The target is the flagellar FliJ protein from an unclassified Helicobacter; the stretch shown may be a single domain of it. FliJ belongs to the machinery that exports flagellar parts.

Target sequence: MNTKFDSLLKIKKQELDKCEADMIYNNHLIALKNKEIDILLQDLNQINVPKNGDYWDFKNTQEVKKAFVEEIDKQRNEISRLKDIGKQLQKSHRIAFIEYEKIKYLQDIETKKMISKIKKNESKNLDEVGIMLFKSNKENV

The binder is a minibinder of 74 residues.

Starting design: MSDEVREERREMREEIRELKRRVGRGGAARAILEALERMMDEVDASDDPDADERLPRILPTARVALKVVKRMLR

Here is the predicted structure of the unmutated complex.
Amino acid sequence: MNTKFDSLLKIKKQELDKCEADMIYNNHLIALKNKEIDILLQDLNQINVPKNGDYWDFKNTQEVKKAFVEEIDKQRNEISRLKDIGKQLQKSHRIAFIEYEKIKYLQDIETKKMISKIKKNESKNLDEVGIMLFKSNKENV
Amino acid sequence: MSDEVREERREMREEIRELKRRVGRGGAARAILEALERMMDEVDASDDPDADERLPRILPTARVALKVVKRMLR
């Protein structure tokens, strides 16, 4: 049964679905970044100054380690940015969900009114047939 | 310096050069490659009779660092 809300509901559903897709993708990006950090930490643990190394070996090892730490920090900053985006997506999703549900409720009310009117008209028609049959029997008799 | 170590050094320098062409001017991947170049340059510039022993000591670190850079570029 069609109501005046059909087109608006379609639009609001599309907006809600987009928010949900964006949230899923954002969470996927965060998971990928966390995995990258875990791998970097594993690799960093394999970088050690040789046991009998001198100042030169220590200096060079620390330069490489510094670059790893800088990359890990960069990835952590990106995760923080993605989490902030996630919070905004959650707010947008809540608003889109509430808006969709409001219009869905209005559609349900309108649908019930249409069904009730149809049922009332059917009952009214049956009563009119009964009155006609009663009047017809009384006049013929 | 053994032939095997000399060949690995040459291959590693070529790999570093190739990866530098693929990375931008900044960032951690570039910094790692530049640190590795400095390590190899210091071995090459040494008049020290122990230079042949320095390269094998740094190769494990260099291999891990190159693996990380390649992963960053995927």
């Amino acid at each position: 049964m069609n109501t005046k809300f059909d087109s608006l509901l379609k639009i609001k559903k599309q907006e809600l679905d987009k928010c949900e897709a964006d949230m899923i993708y954002n969470n996927h990006l965060i998971a990928l970044k966390n995995k990258e950090i875990d791998i970097l930490l594993q690799d960093l643990n394999q970088i050690n100054v040789p046991k009998n190394g001198d100042y030169w070996d220590f200096k060079n090892t620390q330069e490489v380690k510094k670059a790893f730490v800088e990359e890990i920090d960069k990835q952590r900053n990106e995760i923080s940015r993605l989490k902030d985006i996630g919070k905004q997506l959650q707010k947008s999703h809540r608003i889109a969900f509430i808006e969709y549900e409001k219009i869905k409720y209005l559609q349900d009310i309108e649908t019930k009114k249409m069904i009730s009117k149809i049922k009332k008209n059917e009952s009214k028609n049956l009563d009119e047939v009964g009155i006609m049959l009663f009047k017809s029997n009384k006049e013929n008799v | 310096m053994s032939d095997e170590v000399r060949e690995e050094r040459r291959e590693m320098r070529e790999e570093i050069r190739e990866l530098k062409r693929r990375v931008g001017r900044g960032g951690a991947a570039r910094a790692i490659l530049e640190a590795l170049e400095r390590m190899m340059d210091e071995v090459d510039a040494s008049d020290d009779p122990d230079a042949d022993e320095r390269l094998p000591r740094i190769l494990p670190t260099a291999r891990v660092a190159l693996k990380v850079v390649k992963r960053m570029l995927r």

Every structure and every binding effect described here is a computed prediction; nothing has been measured.

The starting design sits on the target through its second and third helices and the loop just before helix 2, while its first helix makes no listed contact. The target offers a mostly helical surface, running from Glu36 to Gln75, with a loop around residues 47 to 54. It mixes greasy residues (Ile39, Val64, Ala67, Phe68) with many acidic ones (Glu36, Asp43, Asp54, Asp57, Glu63, Glu71).

The binder answers both characters. In helix 2, Ile32 packs against the target's Ala67 and Phe68, Met39 lies against Asn60, Arg38 forms a salt bridge with Glu63, and Glu42 pairs with Lys59 while touching Trp56. In helix 3, Val64 and Val68 cover greasy ground near Asp43, and four basic residues face acids: Arg54 pairs with Asp54, Arg57 with Asp57, and both Lys67 and Arg71 with Asp43. In each step below, the design to beat is called the template, and at first it is this starting design.

Step 1: Ile58Val

The edit is Ile58Val, in helix 3 of the binder. Predicted binding is unchanged, and the template stays as it is. Ile58 only grazes the target's Asp57, and Val58 makes no steady contact at all. Both side chains are nonpolar and differ by one carbon, so a small effect is unsurprising where so little is touched. Elsewhere, the binder's Val64 loses its contact with Gln46.

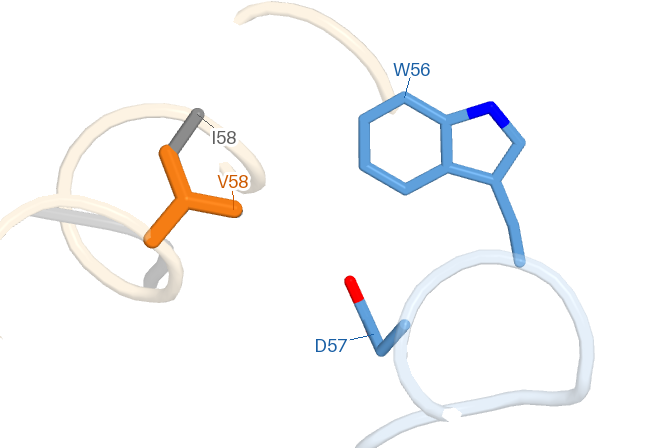
Close-up of Ile58Val, with the old side chain in gray, the new one in orange, and the target's Trp56 and Asp57 in blue. Throughout, dashed lines are the polar contacts of just the one model drawn; the text counts only contacts that most of the models share.

Step 2: Arg54His

The edit is Arg54His, near the start of helix 3. The variant underperforms the template in silico, so Arg54 is kept. In the template, Arg54 forms a salt bridge with the target's Asp54. The model does not place His54 with any confidence, so its contacts cannot be read. A likely reason for the loss is charge: arginine is reliably positive, whereas histidine is mostly neutral near neutral pH and answers an acid less strongly.

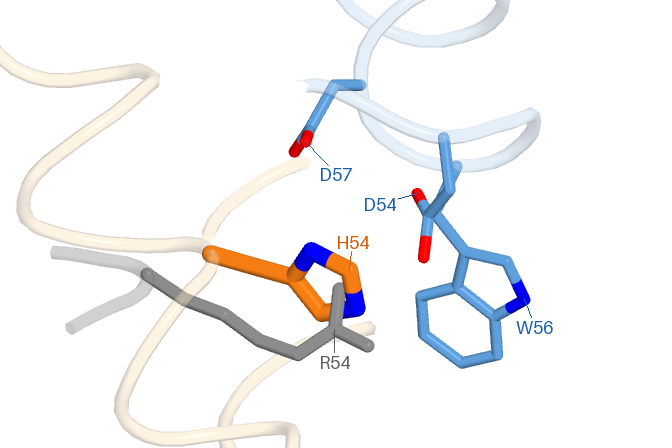
Close-up of Arg54His beside the target's Asp54, Trp56 and Asp57.

Step 3: Ala31Pro

The edit is Ala31Pro, near the beginning of helix 2. By the score it is far superior to the template, and Pro31 is carried forward. Ala31 only brushes the target's Ala67; Pro31 packs against Ala67, Glu70 and Lys74. The neighborhood shifts too: the backbones of Gly27 and Ala29 now hydrogen-bond to Lys74 and Glu71, and Ile32 reaches Glu71, while Ala28 lets go of Glu71 and Val64 of Gln46. The larger nonpolar side chain probably helps by covering more of the target.

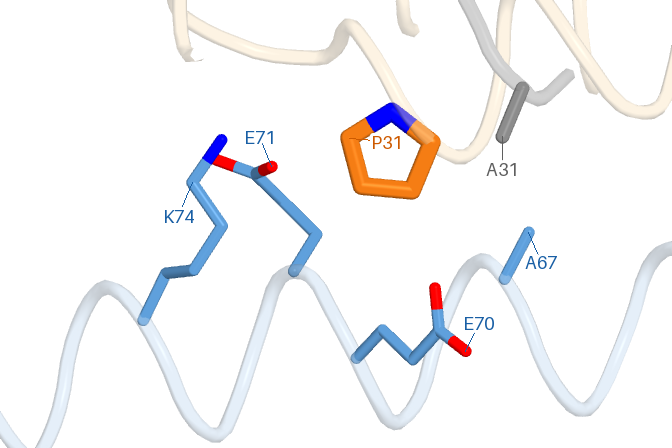
Close-up of Ala31Pro with the target's Ala67, Glu70, Glu71 and Lys74.

Step 4: Ala35Leu and Glu42Ser

Two edits arrive together, Ala35Leu and Glu42Ser, both in helix 2. The pair is less likely to bind than the template, by the model, and neither edit is kept. Leu35 holds Ala35's contact with the target's Val64 and adds one with Glu63. Glu42 has more to lose: it pairs with Lys59 and hydrogen-bonds to Asn60, though it also sits near Glu63, a like charge. Ser42 barely meets Trp56. Losing the negative charge opposite Lys59 may explain the drop, but the edits are not separated. Pro31 also loses its contacts with Ala67 and Glu70.

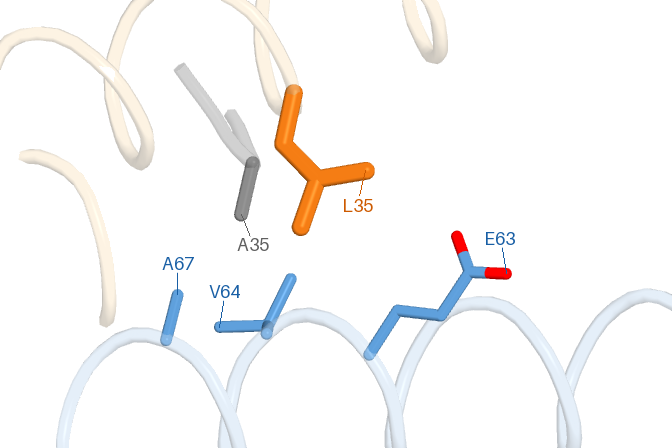
Close-up of Ala35Leu with the target's Glu63, Val64 and Ala67.

Step 5: Met72Leu

The edit is Met72Leu, toward the end of helix 3. It scores level with the template, which remains in place. Met72 packs against the target's Glu36, Leu40 and Glu71; Leu72 keeps Glu36 and Glu71 but gives up Leu40. Both side chains are nonpolar and similar in size, which probably explains why the exchange costs so little.

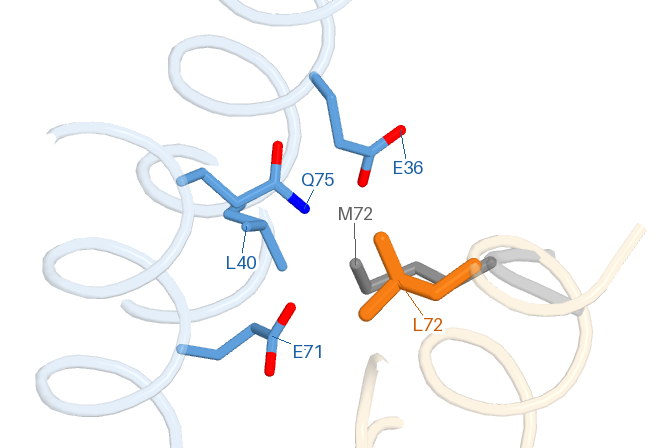
Close-up of Met72Leu with the target's Glu36, Leu40, Glu71 and Gln75.

Step 6: Arg38Gly and Arg71Asn

This step combines Arg38Gly in helix 2 with Arg71Asn in helix 3. The pair is predicted to impair binding severely, and the template keeps both arginines. Arg38 now does little more than graze the target's Glu63, and Gly38 touches nothing steadily. Arg71 is busier, with salt bridges to Glu36 and Asp43 and packing on Ile39. Asn71 keeps none of this. New contacts with Trp56, from Met39, Glu42 and Val43, do not make up the difference. The loss of positive charge beside two acids is a plausible cause, though this step alone cannot divide the blame.

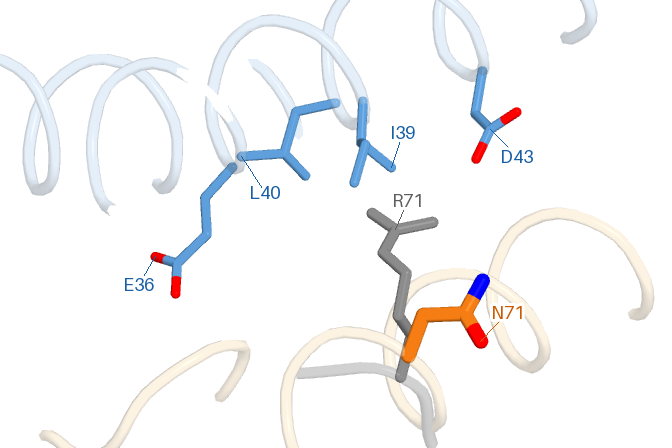
Close-up of Arg71Asn with the target's Glu36, Ile39, Leu40 and Asp43.

Step 7: Arg71His

The edit is Arg71His, alone this time. Predicted binding is much reduced, and Arg71 stays. His71 still packs on the target's Ile39, but both salt bridges, to Glu36 and Asp43, are gone. Since the contact with Ile39 survives, the weaker charge of histidine is the likelier problem. Thr61 gains a contact with Ile47, and Glu42 and Val43 gain contacts with Trp56, without rescuing the design.

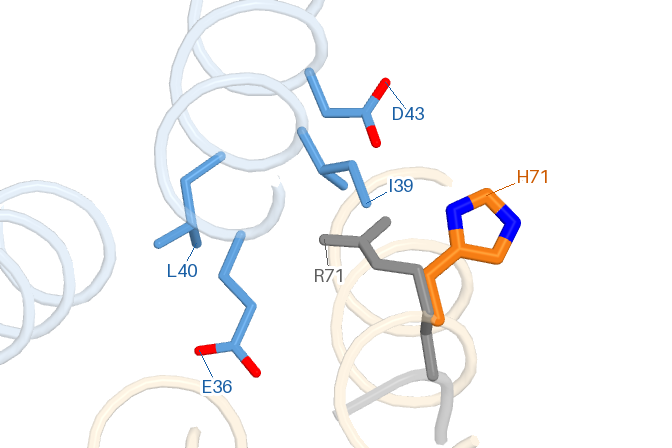
Close-up of Arg71His with the target's Glu36, Ile39, Leu40 and Asp43.

Step 8: Val68Leu

The edit is Val68Leu, in helix 3. It proves far inferior to the template by the score, and Val68 is retained. Val68 packs against the target's Asp43 and Phe68. Leu68 has no reliably modelled position, so the contacts do not show what goes wrong. Leucine is as greasy as valine but larger, so a shortage of room is one possible reading.

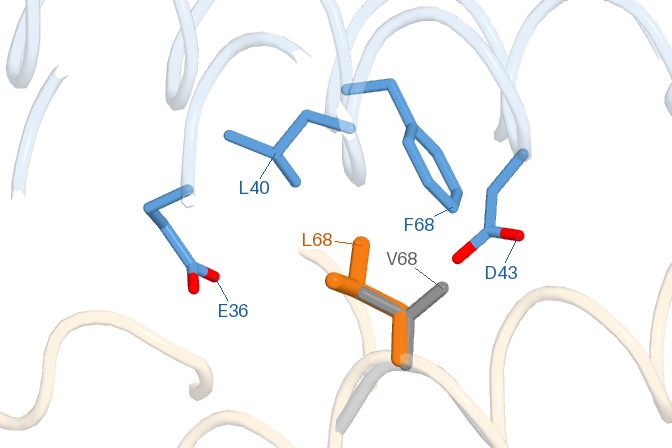
Close-up of Val68Leu with the target's Glu36, Leu40, Asp43 and Phe68.

Step 9: Arg57Gln and Arg71Lys

Two helix 3 edits are made together, Arg57Gln and Arg71Lys. The result is much less likely to bind, by the model, and the template is unchanged. Arg57 packs on the target's Pro50 and pairs with Asp54 and Asp57; neutral Gln57 only packs on Asp57. Lys71 keeps the contact with Ile39 and the salt bridge to Asp43, but not the one to Glu36. Between them the edits give up three salt bridges, a reasonable explanation for the fall, but their shares are unknown.

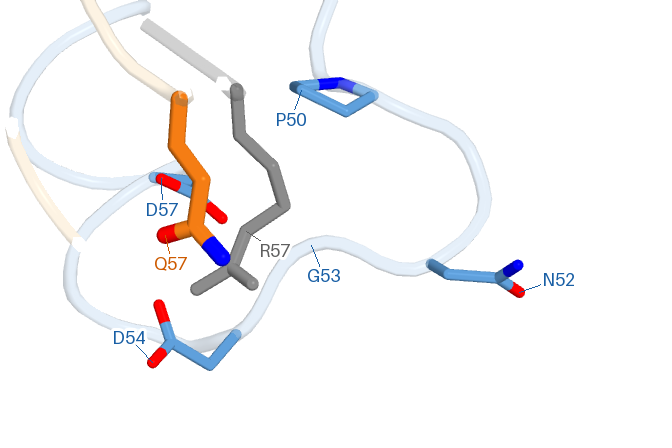
Close-up of Arg57Gln with the target's Pro50, Asn52, Gly53, Asp54 and Asp57.

Step 10: Arg71Asn

Here Arg71Asn is tested without a partner. It underperforms the template by a wide margin in silico, so Arg71 remains. As in step 6, Asn71 has no steady contact with the target, where Arg71 pairs with Glu36 and Asp43 and packs on Ile39. This edit is therefore enough by itself for a large predicted loss, and the effect of Arg38Gly stays unsettled. Asparagine is polar but uncharged, which is probably too little beside two acids.

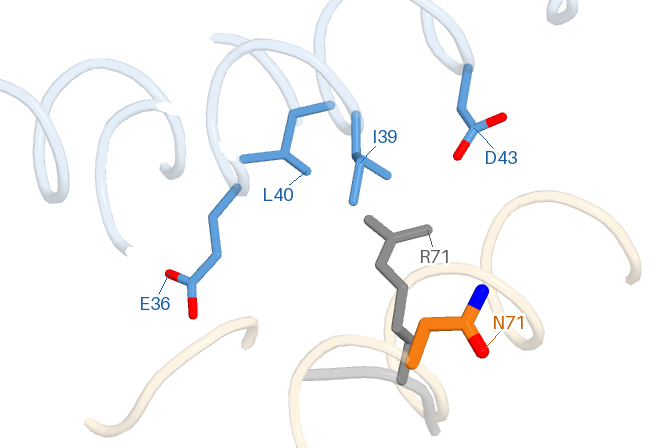
Close-up of Arg71Asn, as a single edit, with the target's Glu36, Ile39, Leu40 and Asp43.

Step 11: Arg71Leu

The edit is Arg71Leu, which swaps charge for grease. Binding is predicted to be greatly impaired, and the template stands. Leu71 still packs on the target's Ile39 but cannot form salt bridges with Glu36 or Asp43. Nearby, Ala65 gains Phe68 and Val68 gains Leu40, while Ile32 loses Glu71. Nonpolar contact alone seems not to replace the positive charge here.

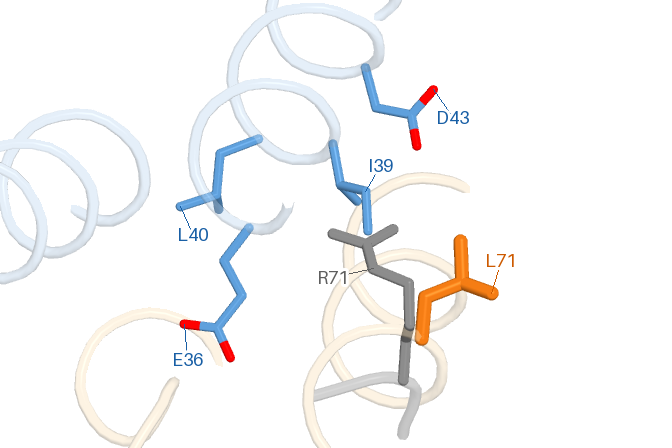
Close-up of Arg71Leu with the target's Glu36, Ile39, Leu40 and Asp43.

Step 12: Ile58Val and Val68Ala

Two helix 3 edits come together, Ile58Val and Val68Ala. The pair outperforms the template in silico, a plain gain, and both edits join Pro31 in the new template. Val58 now packs on the target's Trp56. Ala68 keeps Phe68 but releases Asp43. Around them, Glu42 and Val43 gain contacts with Trp56 and Ala65 meets Phe68, while the salt bridges from Arg54 to Asp54 and from Lys67 to Asp43 disappear. Closer nonpolar contact with the two aromatic residues may outweigh those losses. Ile58Val made no difference alone in step 1, but on an earlier template, so the credit stays shared.

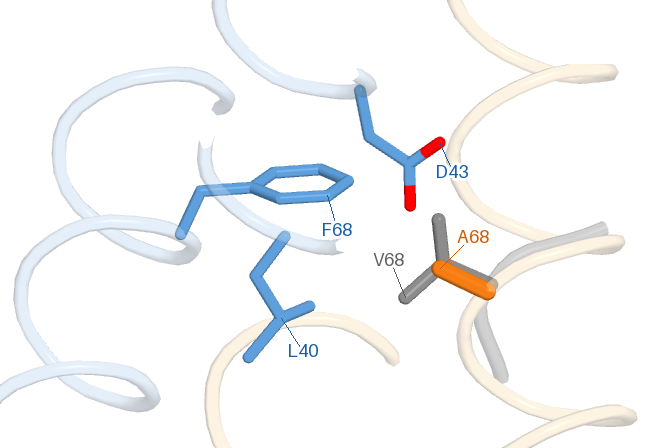
Close-up of Val68Ala with the target's Leu40, Asp43 and Phe68.

Step 13: Arg10His and Arg54His

This step pairs Arg10His, in helix 1, with Arg54His. Predicted binding holds steady, and neither edit is adopted. Residue 10 has no steady target contact in either form. Arg54 now packs on the target's Trp56 rather than pairing with Asp54; His54 keeps that packing and adds a hydrogen bond to Asp57. This may be why histidine costs nothing here, unlike in step 2: its aromatic ring suits Trp56, and there is no salt bridge to lose.

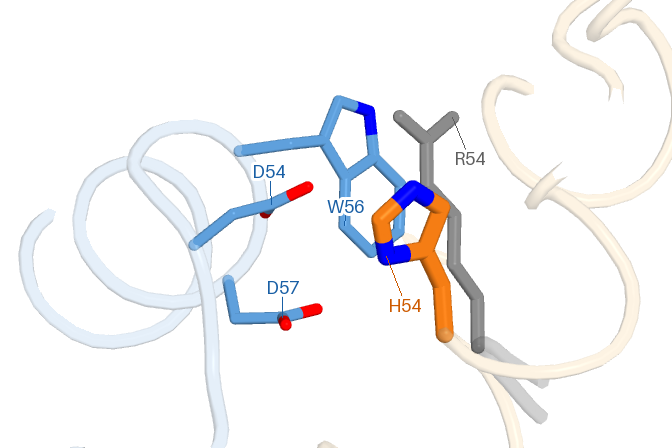
Close-up of Arg54His with the target's Asp54, Trp56 and Asp57.

Step 14: Arg54His and Val64Ile

Arg54His returns, now alongside Val64Ile, also in helix 3. The model ranks the pair about equal to the template, which carries on unaltered. His54 again packs on the target's Trp56 and hydrogen-bonds to Asp57. Val64 touches Asp43 and Ile47, and the slightly larger Ile64 adds Gln46. The extra contact brings no predicted benefit, and the contacts do not say why.

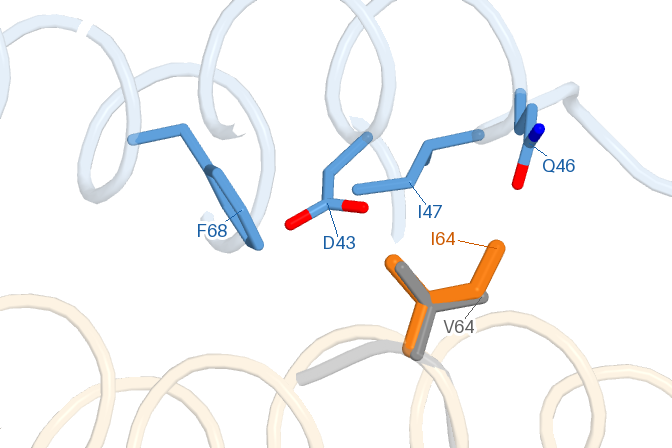
Close-up of Val64Ile with the target's Asp43, Gln46, Ile47 and Phe68.

Step 15: Glu42Arg and Ala65Pro

The edits are Glu42Arg in helix 2 and Ala65Pro in helix 3. Together they are far inferior to the template by the score, and both are dropped. Arg42 keeps contact with the target's Trp56 and Asn60 and gains a salt bridge with Glu63, but gives up the one with Lys59, now a like charge. Pro65 packs on Ile47, Val64 and Phe68, more than Ala65 does. Since contacts are gained at both sites, the cause may lie in the fold: proline fits poorly in the middle of a helix. The pair leaves that unproven.

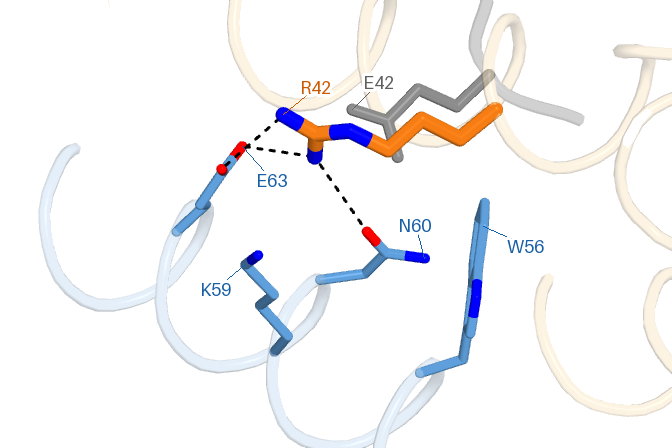
Close-up of Glu42Arg with the target's Trp56, Lys59, Asn60 and Glu63.

Step 16: Ala29Gly

The edit is Ala29Gly, in the loop before helix 2. Predicted binding does not move, and Ala29 stays. The contact here is a hydrogen bond from the binder's backbone to the target's Glu71, and Gly29 keeps it. That probably explains the result, since the methyl group being removed makes no listed contact. Arg54 also regains its salt bridge with Asp54, with no visible benefit.

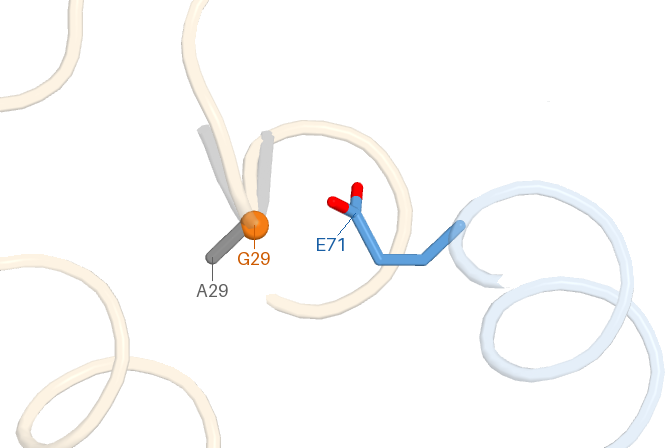
Close-up of Ala29Gly with the target's Glu71.

The overall best design is the template set in step 12, which carries Ala31Pro, Ile58Val and Val68Ala. It is predicted to bind far better than the starting design.

Final design: MSDEVREERREMREEIRELKRRVGRGGAARPILEALERMMDEVDASDDPDADERLPRVLPTARVALKAVKRMLR

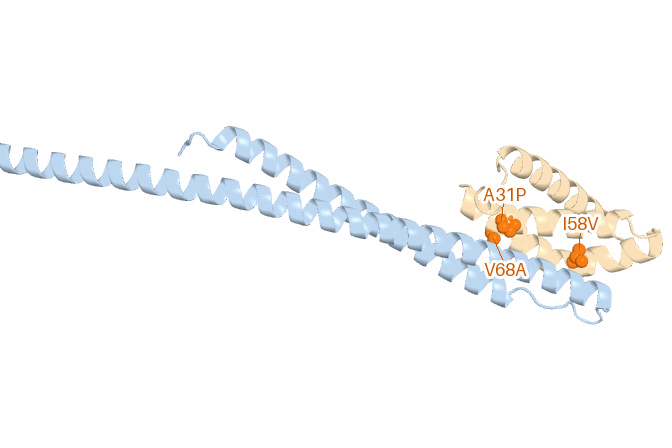
The whole final complex, with the target in pale blue, the binder in pale orange, and the side chains that differ from the start as orange spheres.

What this target wants from a binder

The clearest demand is at position 71, where the predictions favor arginine facing the target's Glu36 and Asp43. Asparagine, histidine and leucine each cost a great deal alone. Lysine also fell far short, but only alongside Arg57Gln, so its own cost is uncertain.

Near the start of helix 2, the predictions favor proline at position 31, against Ala67, Glu70 and Lys74. Just before it, the loop backbone contributes hydrogen bonds to Lys74 and Glu71, and position 29 accepts either alanine or glycine.

Where helix 3 meets Phe68, small nonpolar side chains look best. Leucine at position 68 is strongly disfavored, while alanine belongs to a winning pair with Val58. Alanine at 65 suits the same area, and proline there is a risk, though it was tested only with Glu42Arg.

Around Trp56 and Lys59, glutamate at position 42 is the safer choice: both replacements did worse, each with a second edit present. Position 54 depends on its surroundings, with arginine favored in the starting design and histidine tolerated, in pairs, in the final one. Nonpolar residues serve at 64 and 72, where isoleucine (tested with Arg54His) and leucine change little.

In short, the predictions favor a firm positive charge at 71, a negative one at 42, and compact nonpolar side chains against Phe68. They warn against neutralizing Arg71 or adding bulk at 68, and they show that extra contacts alone do not promise a better design.